Scientist: The target is a Chlorovirus glutaredoxin: MFLVFSKDGCKYCAMAIKLLTEMKKDFHVIKLLDVTELNETLFILGITAKTFPQVFMDGDHIGGYTELHEILTKEDNVFEINDDCF

The starting binder is a nanobody: EVQLVESGGGLVQPGGSLRLSCAASGFTYSYSWDYWVRQAPGKGLEWVSEISDSGSTIKYADSVEGRFTISRDNAKNTLYLQMNSLRPEDTAVYYCAKLYVDESTPDRFSVSRGQGTLVTVSS

What is the site like?

Colleague: Numbering each chain sequentially, it spans the target's hydrophobic helical stretch from Thr41 to Leu45, strands bearing Leu3, Phe5, His28, Ile30 and Phe56, and an acidic patch at Asp58 and Asp60. All structures and effects on binding here are computed, not measured. The starting nanobody has no reliable predicted position on the target.

Scientist: How does Y31W/A97M change affinity for the target?

Colleague: It probably lowers it, by prediction. These swaps enlarge side chains in the binding loops CDR1 and CDR3, but neither design docks convincingly, so contacts can't explain the drop.

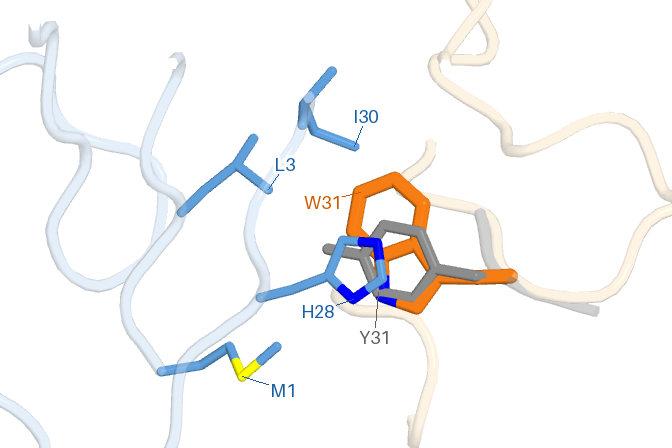
Y31W near target Met1, Leu3, His28 and Ile30, with the old binder laid onto the new pose (old side chain gray, new orange, target residues blue). These views use one predicted model apiece and draw its polar contacts as dashes; a bond that most other predictions lack is treated as absent in the text.

Scientist: Is binding preserved, improved or reduced following V111A?

Colleague: Reduced, in the model. Trimming this CDR3 side chain leaves the placement uncertain, with no contacts to interpret. The starting design remains the current lead.

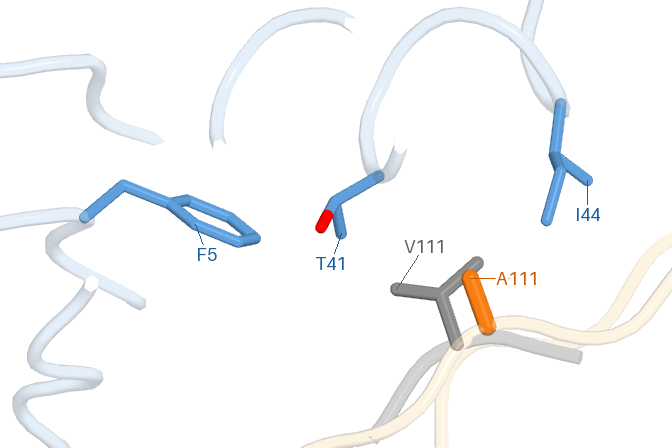
V111A near target Phe5, Thr41 and Ile44.

Scientist: What's the verdict on F109W?

Colleague: Favourable: predicted binding improves, making this the current lead. The nanobody now takes a definite pose, with Trp109 in CDR3 against target Ile30. The larger ring may help anchor it on that hydrophobic strand.

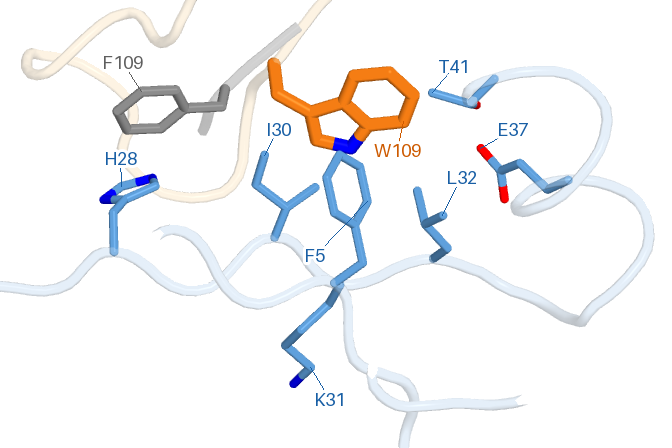
F109W near target Phe5, Ile30, Leu32 and Thr41.

Scientist: I'm deciding whether to order W33H/L99F. Does it bind better or worse than the current lead?

Colleague: Far worse, by prediction. Binder Trp33 in CDR1 lies against target Met1, Leu3, Asp58 and Gly59, and Leu99 in CDR3 against target Leu3 and Phe56. The variant has no dependable pose. Histidine may cover too little, or phenylalanine may crowd its neighbours.

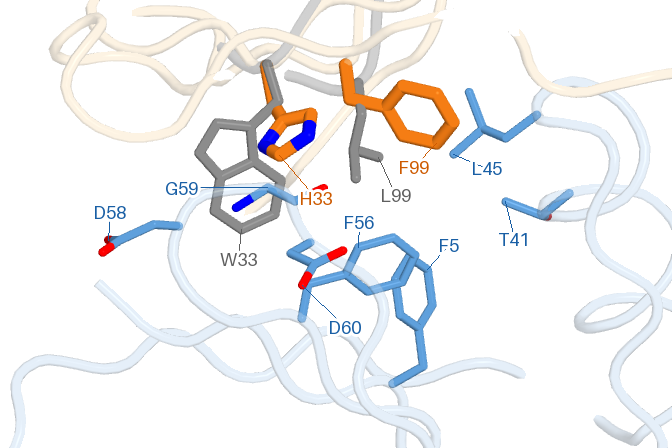
W33H/L99F laid onto the earlier pose, near target Phe56, Asp58 and Gly59.

Scientist: Does Y31L/L99H/D107E hold on more tightly?

Colleague: Seemingly not; its modelled grip loosens greatly, and its placement becomes uncertain. It replaces binder Tyr31, which rests on target Met1, and Asp107, which grazes target His28 and Val29. Putting polar histidine where Leu99 meets the target's oily Leu3 and Phe56 is a plausible cost, though it isn't isolated.

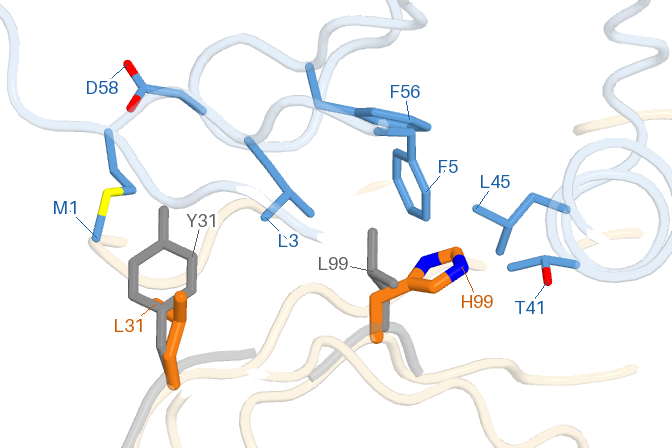
Y31L/L99H laid onto the earlier pose, near target Met1, Leu3 and Phe56.

Scientist: How does Y31E/Y35L/P106E change affinity?

Colleague: It's predicted to lower it sharply, leaving no clear pose. Binder Tyr35 in CDR1 touches target Leu45 and hydrogen-bonds to the Gly59 backbone, a bond leucine's side chain can't make. Glutamate may also suit target Met1 less than Tyr31 does. Binder Pro106 has no lasting contact but could shape CDR3.

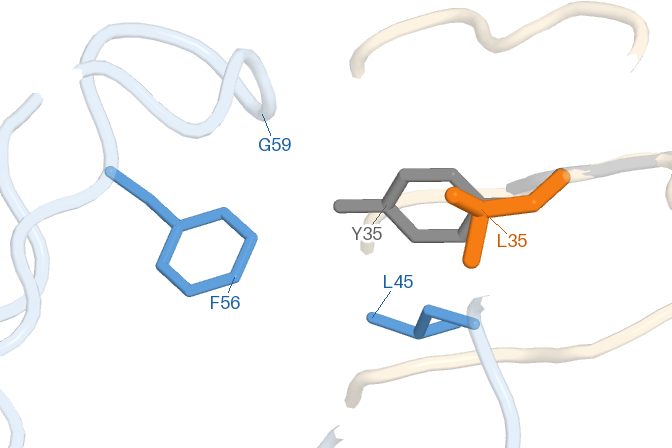
Y35L laid onto the earlier pose, near target Leu45, Phe56 and Gly59.

Scientist: Is binding preserved, improved or reduced following T57N/W109Y?

Colleague: Improved, as computed, so both swaps carry forward. In CDR2, Thr57 only brushes target Asp58, whereas Asn57 hydrogen-bonds to it. Binder Tyr109 reaches target Phe5 and Leu32 as well as Ile30, and the nanobody's own Leu45 gains contact with target Gly46. Either swap could be responsible.

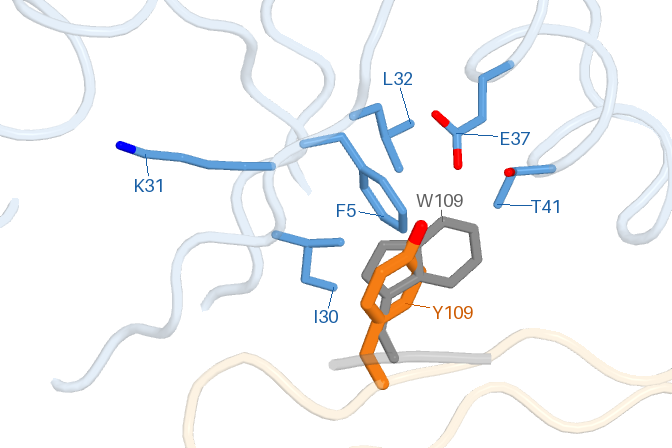
W109Y near target Phe5, Ile30 and Leu32.

Scientist: What's the verdict on Y100W/D107Y?

Colleague: Neutral. Predicted binding is about the same, so the current lead stays. In CDR3, position 100 has no persistent contact with either side chain. Tyr107 meets target His28 where Asp107 had no steady partner, but binder Leu45 loses target Gly46, perhaps offsetting that.

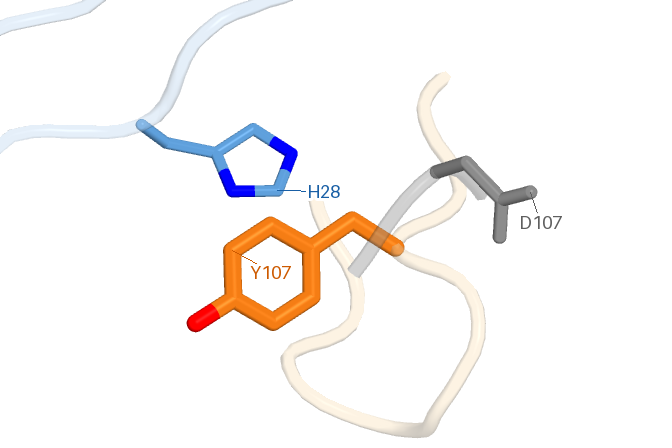
D107Y beside target His28.

Scientist: Would E50A/E103Y bind better or worse than the current lead?

Colleague: Worse; expected binding drops steeply, and the variant has no settled pose. Binder Glu50 in CDR2 presses against target Asp60, while Glu103 in CDR3 skims target His28. Removing a negative charge beside another looks helpful on paper, so the contacts don't readily explain this.

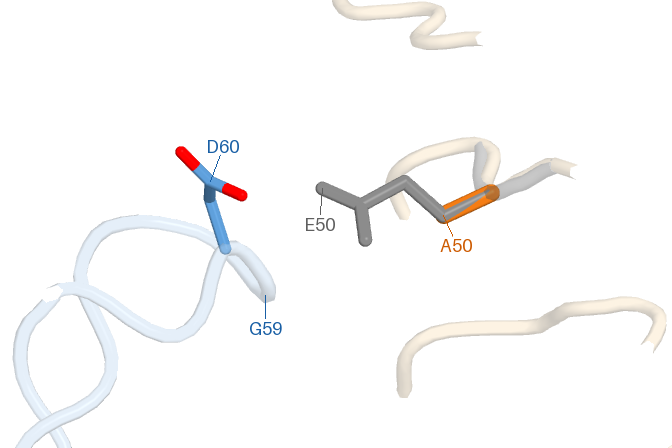
E50A laid onto the earlier pose, near target Gly59 and Asp60.

Scientist: Does D107Y/Y109W/S110G hold on more tightly?

Colleague: Seemingly yes, in the prediction, and it becomes the current lead. Binder Tyr107 gains target His28, and Trp109 adds target Thr41 to Phe5, Ile30 and Leu32. Position 110 makes no steady contact before or after, though glycine's flexibility might help the neighbouring rings settle.

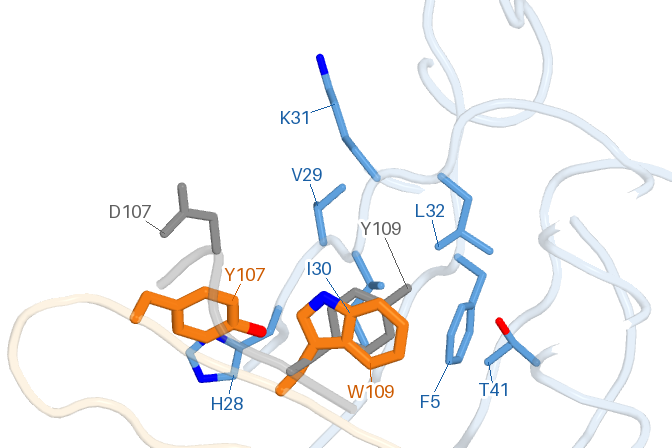
D107Y/Y109W near target Phe5, His28, Ile30, Leu32 and Thr41.

Scientist: How does Y35Q change affinity?

Colleague: Predicted affinity falls a long way. Binder Tyr35 lies on target Leu45 and bonds to the Gly59 backbone; with glutamine, the nanobody can't be reliably placed. This lone swap suggests that a flexible hydrogen-bonding side chain can't stand in for the ring.

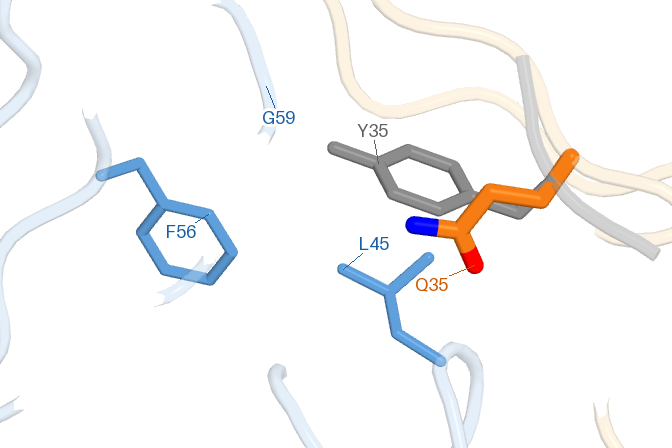
Y35Q near target Leu45, Phe56 and Gly59.

Scientist: Is binding preserved, improved or reduced following V111L/S112N?

Colleague: Improved, by prediction, and both swaps join the current lead. Binder Leu111 keeps valine's contacts with target Ile44 and Leu45 and adds Thr41, while Tyr35 now also nestles against target Gly59. Asn112, like serine, only grazes target Ile44, so fuller coverage of the helix by leucine is the likelier explanation.

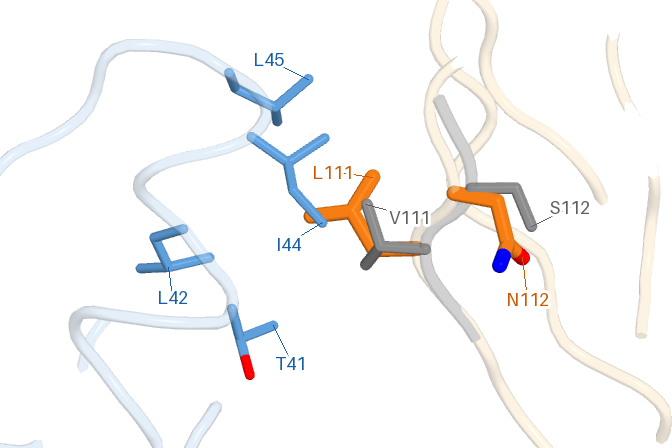
V111L/S112N near target Thr41, Ile44 and Leu45.

Scientist: What's the verdict on W33Y/K59Y/W109F?

Colleague: Unfavourable, with much weaker predicted binding. Binder Tyr33 loses tryptophan's contacts with target Met1 and Leu3 and its hydrogen bond to Asp58. In CDR2, Tyr59 still touches target Asp60 but lacks lysine's salt bridge. Binder Leu99 also leaves target Phe56. Phe109 keeps the same partners, which points suspicion toward the other swaps.

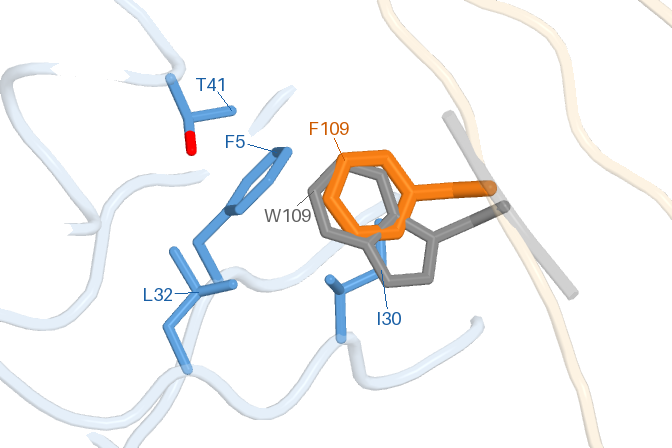
W109F near target Phe5, Ile30, Leu32 and Thr41.

Scientist: If I order E103Y/W109A/L111V, should I expect better or worse binding?

Colleague: Far worse, as modelled. Binder Ala109 retains only target Ile30, presumably leaving much of that hydrophobic patch uncovered. Tyr103 gives up Glu103's hydrogen bond and packing with target His28, and binder Glu50 slips off target Asp60. Val111 keeps leucine's partners, so it looks less responsible.

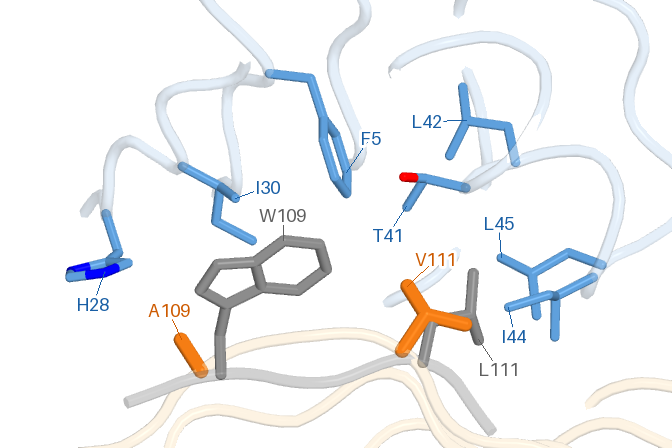
W109A/L111V near target Phe5, Ile30, Thr41, Ile44 and Leu45.

Scientist: Does Y31R/N57D/A97K hold on more tightly?

Colleague: Seemingly not; its predicted grip is far looser, with no trustworthy pose. Each swap adds a charge that could hurt. Arginine replaces the ring on target Met1, aspartate replaces a hydrogen-bond donor facing target Asp58, and lysine goes where small Ala97 just reaches target Ile44 and Leu45.

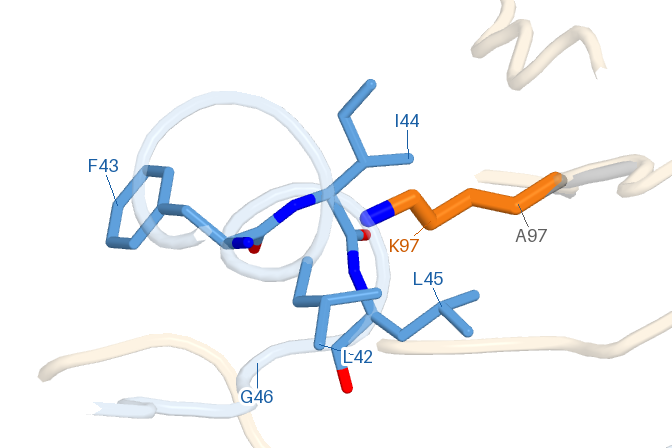
A97K laid onto the earlier pose, near target Ile44, Leu45 and Gly46.

Scientist: How does Y35H change affinity?

Colleague: It probably lowers it, according to the model. Binder His35 still rests on target Leu45 but loses both the packing and the backbone bond with Gly59. The shorter side chain apparently can't span them.

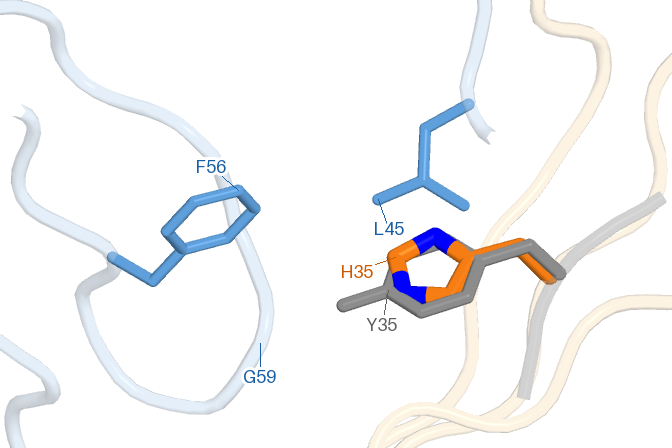
Y35H near target Leu45, Phe56 and Gly59.

Scientist: Is binding preserved, improved or reduced following Y35F/Y107R?

Colleague: Greatly reduced, by prediction. Binder Phe35, lacking the hydroxyl, keeps target Leu45 but loses Gly59, and Arg107 drops tyrosine's contact with target His28. Binder Trp33 also loses its bond to target Asp58, and Val101 its contact with target Leu3. The hydroxyl probably matters, but the swaps can't be separated here.

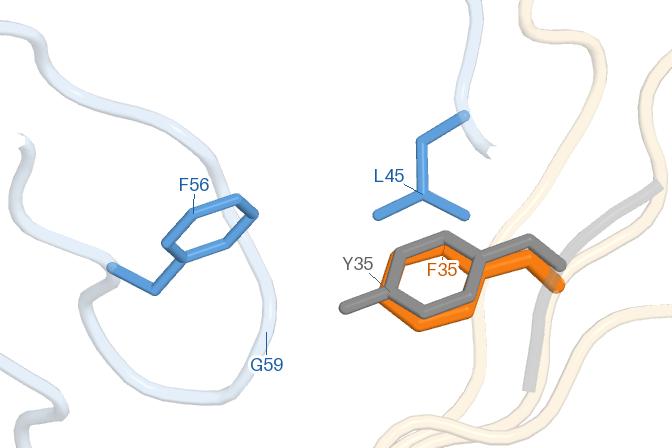
Y35F near target Leu45, Phe56 and Gly59.

Scientist: Which design comes out best overall?

Colleague: The one carrying T57N/D107Y/F109W/S110G/V111L/S112N. It has a confidently modelled interface and is predicted to bind far better than the start: EVQLVESGGGLVQPGGSLRLSCAASGFTYSYSWDYWVRQAPGKGLEWVSEISDSGSNIKYADSVEGRFTISRDNAKNTLYLQMNSLRPEDTAVYYCAKLYVDESTPYRWGLNRGQGTLVTVSS

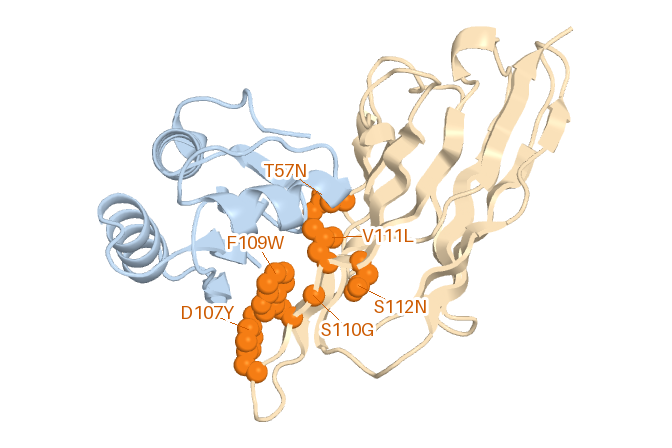
The final complex, with the target pale blue, the binder pale orange and side chains that differ from the start as orange spheres.

Scientist: So what does this target want from a binder?

Colleague: The predictions favour broad hydrophobic cover with well-placed polar partners. In CDR3, that means a large aromatic at 109 over target Phe5, Ile30 and Leu32, leucine at 111 along the helix, and leucine at 99 on target Leu3 and Phe56. Binder Glu103 and Tyr107 meet target His28, though Tyr107 is never shown to help alone.

In CDR1, they favour Tyr31 on target Met1, Trp33 reaching from target Met1 and Leu3 to Asp58, and Tyr35 linking target Leu45 to the Gly59 backbone, a choice that single swaps support directly. The acidic patch appears to suit a neutral hydrogen-bond donor at binder position 57 and a positive charge at 59.

They disfavour replacing Tyr35 or shrinking 111 to alanine. From combined swaps, and so less certainly, they also argue against shrinking Trp33, removing the ring at 109, putting polar or charged groups at 31, 97 or 99, and facing target Asp58 with another acid. Nor do they support assuming that binder Glu50 is dispensable just because it sits beside a like charge.